# Design review: a nanobody against a putative pterin-4-alpha-carbinolamine dehydratase

The target was a putative pterin-4-alpha-carbinolamine dehydratase from Burkholderiaceae, possibly one domain of the full protein.

Target sequence: MKPALTRQQLLSRKSNPAAGARAYTDSEIDVQLSELAGWTLRDGAIERTYAFRDYHDTVAFVNALAWMVHGEDHHPDLQVGYNRCTVRWNTHSCNGISENDFICAAKSDAVFGRGCN

Starting nanobody (VHH, 125 residues): QVQLVESGGGSVQAGGSLRLSCVASGDTSSITLIGWFRQAPGKEREGVAALTTGSGITYYADSVKGRFTVSLDNAKNTVYLQMNSLKPEDTALYYCAAASINEGVSSVRDLFPYWGQGTQVTVSA

The site centred on a target helix bearing Tyr55, Val59, Val62, Asn63, Ala66 and Trp67, beside a strand bearing Leu78 and Val80. The nanobody's CDR1 and CDR2 met the helix, while CDR3 spanned helix and strand. Numbering is sequential along each chain, not by an antibody scheme.

Every structure and binding effect described here was computed, and none was measured.

## Candidate 1: S55A and Y59E

The S55A/Y59E variant was predicted to bind worse than the starting design. In CDR2, Ser55 had made no steady contact, whereas Tyr59 had rested against the target's Ala64 and Trp67. The variant could not be placed reliably. Trading an aromatic ring for a charge beside nonpolar residues was a plausible cause, though untested alone. The start remained the working design.

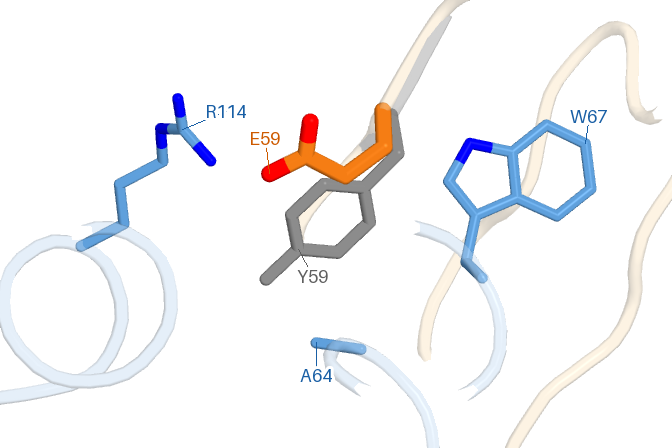
Y59E overlaid on the earlier pose near target Ala64, Trp67 and Arg114, with the old side chain gray, the new one orange and target residues blue. The close-ups each come from a single predicted structure, whose polar contacts are dashed; the text follows the consensus of the predictions, so the two can differ.

## Candidate 2: T32A and A50S

As a result of T32A and A50S, predicted affinity increased. In CDR1, Ala32 kept threonine's contact with the target's Val59 but gave up its hydrogen bond to Asn63. In CDR2, Ala50 had simply leaned on the target's Trp67, whereas Ser50 hydrogen-bonded to both Trp67 and Asn63. A small hydroxyl seemed to suit these polar groups.

The pose also shifted, separating the binder's Glu44 from the like-charged target Asp73 and bringing the binder's Val105 against target Val80. Neither edit could take sole credit, and both entered the working design.

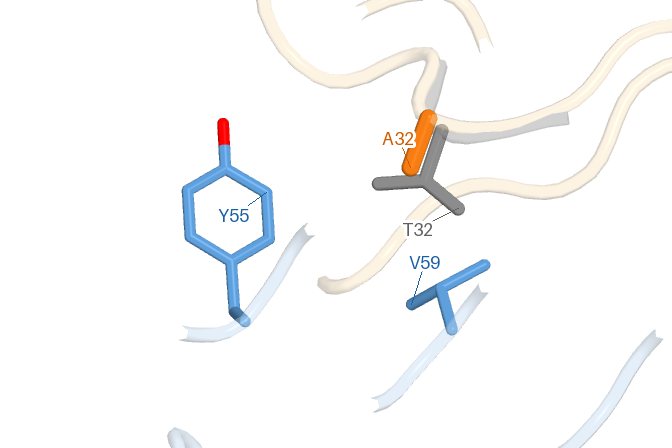
T32A near target Tyr55 and Val59, with the old binder overlaid on the new pose.

## Candidate 3: T52F and S106F

With T52F and S106F, computed affinity was lower than the working design's. Thr52 in CDR2 had touched the target's Ala60, and Ser106 in CDR3 had formed a backbone hydrogen bond with the target's Leu78. No dependable pose emerged, perhaps because one or both rings crowded a close approach. Both edits were dropped.

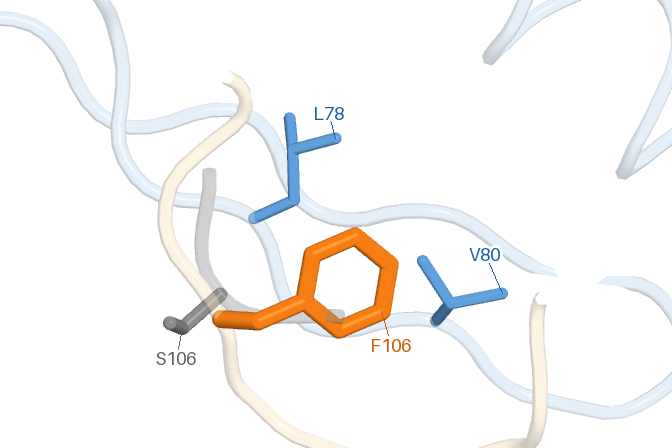
S106F beside target Leu78 and Val80.

## Candidate 4: S106D and S107V

The S106D/S107V variant was expected to bind far worse. Next to Ser106 and its backbone bond, the binder's Ser107 had only grazed the target's Pro76 and Leu78. The variant's placement was uncertain. A charge or a branched side chain may have disturbed the loop's fit along the strand, and both serines stayed.

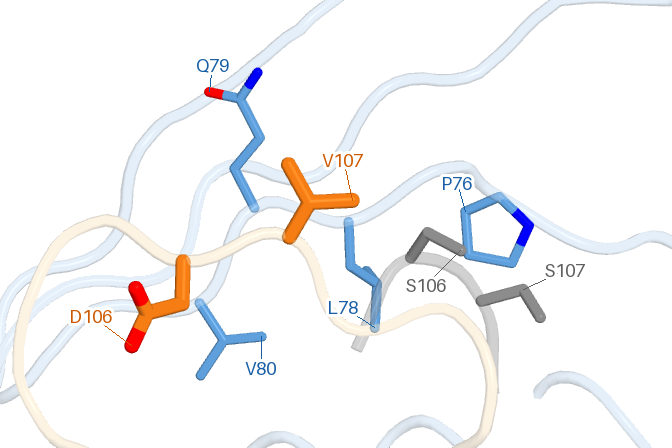
S106D and S107V overlaid on the earlier pose near target Pro76, Leu78, Gln79 and Val80.

## Candidate 5: L33V and S50E

After L33V and S50E, modelled affinity fell sharply. Leu33 in CDR1 had lain against the target's Val59 and Asn63, beside Ser50's hydrogen bonds to Asn63 and Trp67. No convincing complex resulted. Valine has less reach than leucine, and glutamate may have been too long and charged for serine's niche. Neither was kept.

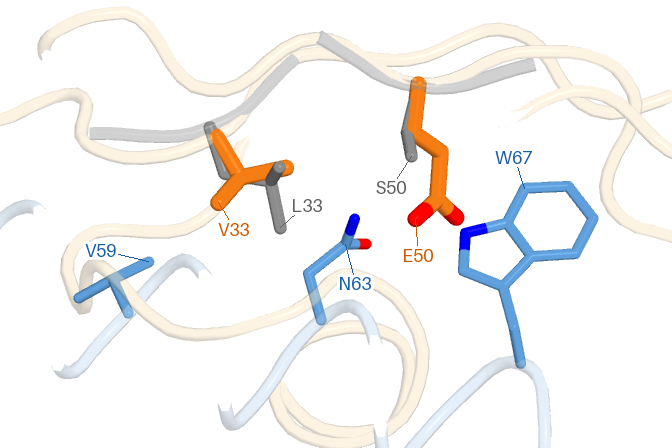
S50E and L33V overlaid on the earlier pose near target Val59, Asn63 and Trp67.

## Candidate 6: S107G and L111G

The S107G/L111G variant's predicted affinity was much lower than the working design's. These edits removed Ser107's light touch near the strand and Leu111's packing against the target's Val62, and the pose became unreliable. The glycines may have cost nonpolar contact and loosened CDR3. Both were discarded.

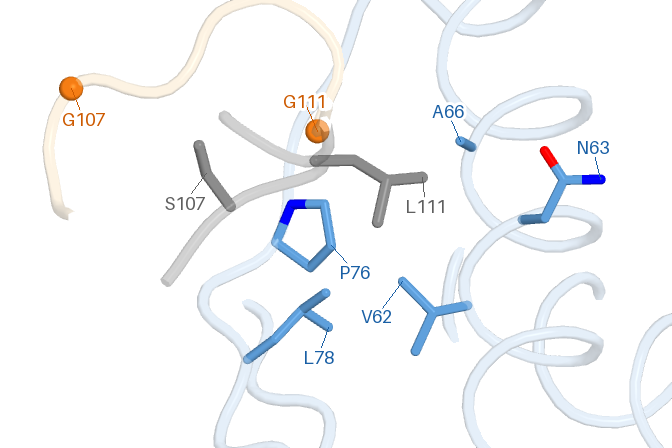
L111G and S107G overlaid on the earlier pose near target Val62, Asn63, Ala66, Pro76 and Leu78.

## Candidate 7: S107E

The S107E variant was predicted to bind worse. Although serine had scarcely met the target's Pro76 and Leu78, this edit alone left the binder without a well-defined pose. Such faint contacts explained little; serine may instead have supported the loop's shape. It was retained.

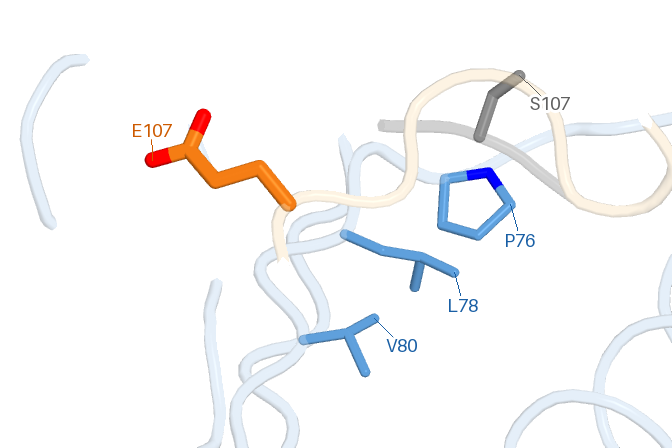
S107E overlaid on the earlier pose near target Pro76, Leu78 and Val80.

## Candidate 8: F112Y

As a result of F112Y, computed affinity rose. Phe112 in CDR3 had only brushed the target's Asn63, whereas Tyr112 hydrogen-bonded to it. The binder's Ser50 also gained packing against the target's Trp67. The added hydroxyl probably supplied a partner for the asparagine's amide while preserving the ring's fit. F112Y joined the working design.

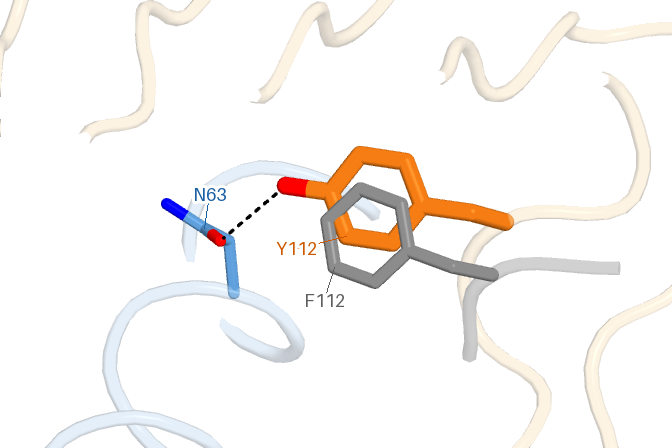
F112Y beside target Asn63.

## Candidate 9: L33Y and V105I

With L33Y and V105I, predicted affinity was about the same as the working design's. Tyr33 kept leucine's contact with the target's Asn63 and exchanged Val59 for Val62 and Ala66. In CDR3, Val105 had packed against the target's Val80, but Ile105 only skimmed that strand.

As the pose moved, the binder's Ile101 gained a backbone hydrogen bond to target Tyr55, while Ser50 lost its bond to target Trp67. Gains and losses apparently cancelled, and the working design stood.

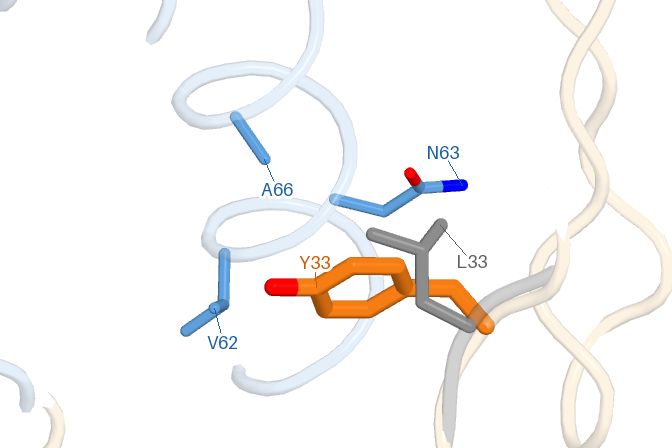
L33Y near target Val62, Asn63 and Ala66, with the old binder overlaid on the new pose.

## Candidate 10: L33T and V108Y

The L33T/V108Y variant was expected to bind far worse. The binder's Leu33 had covered the target's Val59 and Asn63, and Val108 in CDR3 had nestled against the target's Ala66 and Leu78. No credible pose was found. Threonine may have offered too little nonpolar surface, or tyrosine too much bulk between helix and strand. Neither went forward.

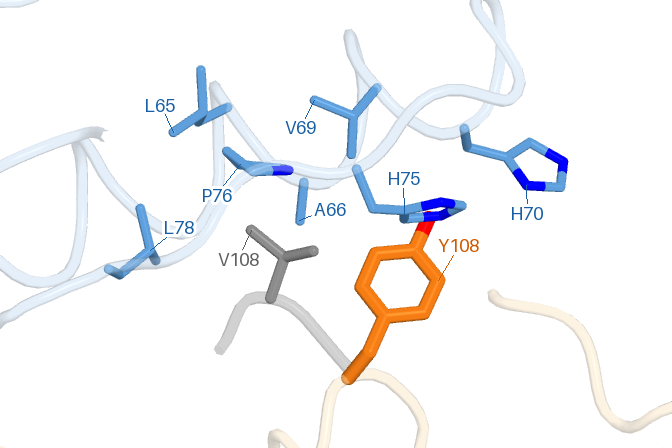
V108Y overlaid on the earlier pose, with nearby target residues including Ala66, Val69, Pro76 and Leu78.

## Candidate 11: G54R and N102S

As a result of G54R and N102S, predicted affinity increased greatly. Gly54 in CDR2 had hardly reached the target's His56. Arg54 formed salt bridges with the target's Asp54 and Asp57 and lay against His56 and Asn117, although it also approached the target's positively charged Arg53.

Position 102 in CDR3 made no steady contact as either residue. The contacts therefore suggested that arginine suited this acidic patch, but an indirect effect of Ser102 could not be excluded. Both edits entered the working design.

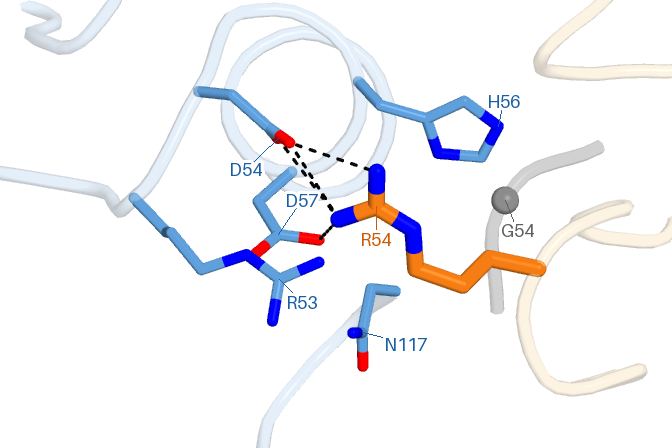
G54R among target Arg53, Asp54, His56, Asp57 and Asn117.

## Candidate 12: Y59F and Y112S

The Y59F/Y112S variant's modelled affinity was far below the working design's. The binder's Phe59 kept the target's Ala64 but left Trp67 for Val111 and Arg114. Ser112 lost tyrosine's hydrogen bond to the target's Asn63, presumably for lack of reach. The pose shifted, and Ser50's bonds to target Asn63 and Trp67 also disappeared. Disruption of this polar network probably contributed, and both tyrosines stayed.

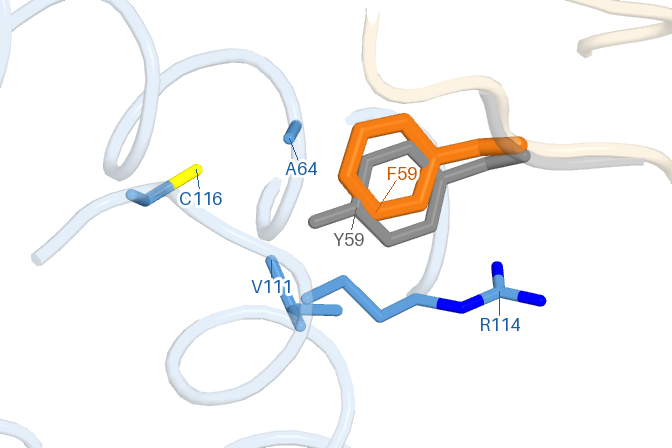
Y59F near target Ala64, Val111, Arg114 and Cys116, with the old binder overlaid on the new pose.

## Candidate 13: A32T

The A32T variant was predicted to bind far worse. The binder's Ala32 by now sat against the target's His56, and the restored threonine did too, so the contacts did not explain the loss. A branched side chain may have fitted this spot less comfortably. Alanine was kept.

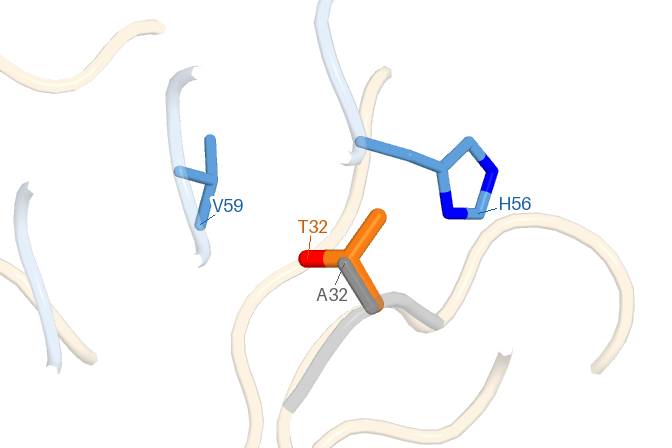
A32T beside target His56 and Val59.

## Candidate 14: V105T and D110E

After V105T and D110E, computed affinity decreased. In the working design, Val105 made a backbone hydrogen bond to the target's Tyr55, whereas Thr105 had no steady contact. Position 110, also in CDR3, had no lasting target contact with either acid. The lost bond was the visible difference, and both edits were set aside.

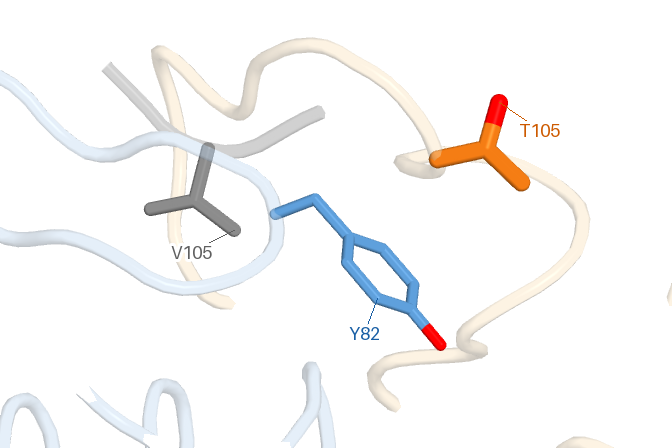
V105T near target Tyr82, with the old binder overlaid on the new pose.

## Candidate 15: S55G and V105T

With S55G and V105T, expected affinity was lower than the working design's. The binder's Ser55 had formed a backbone hydrogen bond with the target's Asn117, which the more flexible glycine did not hold. Thr105 touched the target's Val80 but lacked the bond to Tyr55. Either loss could have mattered, and neither edit was adopted.

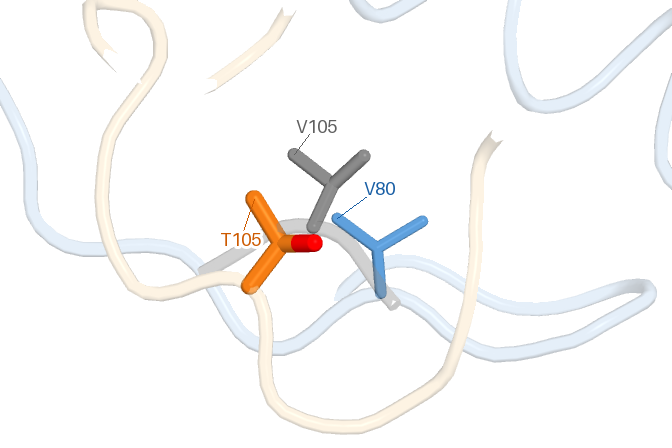
V105T near target Val80, with the old binder overlaid on the new pose.

## Candidate 16: V105T

The V105T variant was predicted to bind worse. Thr105 again traded the backbone bond to the target's Tyr55 for contact with Val80, so this edit alone could account for a decline. Threonine resembles valine in shape, but its hydroxyl may have seated the loop differently against this largely nonpolar surface. Valine stayed.

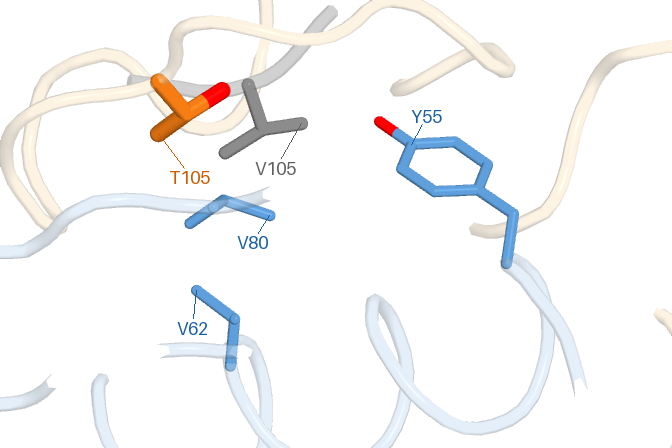
V105T among target Tyr55, Val62 and Val80.

## The final design

The best design was candidate 11, carrying T32A, A50S, G54R, N102S and F112Y. It was predicted to bind far better than the start, with moderate confidence in the modelled interface.

Final sequence: QVQLVESGGGSVQAGGSLRLSCVASGDTSSIALIGWFRQAPGKEREGVASLTTRSGITYYADSVKGRFTVSLDNAKNTVYLQMNSLKPEDTALYYCAAASISEGVSSVRDLYPYWGQGTQVTVSA

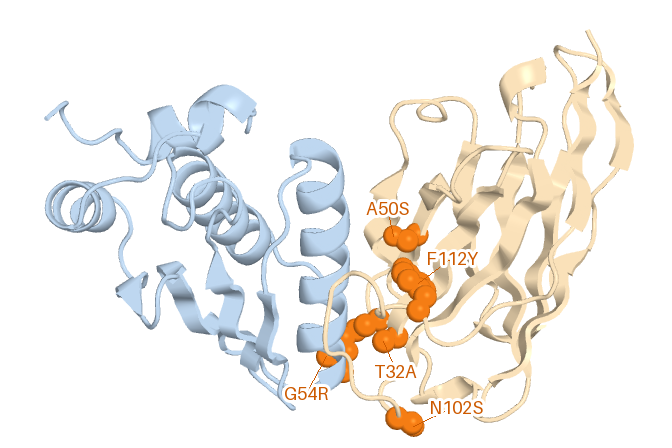
The final complex, with the target pale blue, the binder pale orange and side chains that differ from the start as orange spheres.

## What the predictions favored

The target's Asn63 and Trp67 favored neutral hydrogen-bonding partners of suitable reach: Ser50 for both, and Tyr112 for Asn63. The acidic patch at target Asp54 and Asp57 appeared to suit a long, positive side chain at binder position 54, though that edit was never isolated. Nearby, binder position 32 preferred alanine to threonine against target His56.

Along the helix, the binder's Leu33, Tyr59, Ile101, Val108 and Leu111 supplied nonpolar packing. Backbone hydrogen bonds tied its Glu103 and Val105 to target Tyr55, and its Ser55 to target Asn117.

The clearest edits to avoid were threonine at binder positions 32 and 105 and glutamate at 107. On the weaker evidence of paired edits, the predictions also disfavored shrinking positions 33, 111 or 112, adding bulk at 52, 106 or 108, and placing acids at 50, 59 or 106.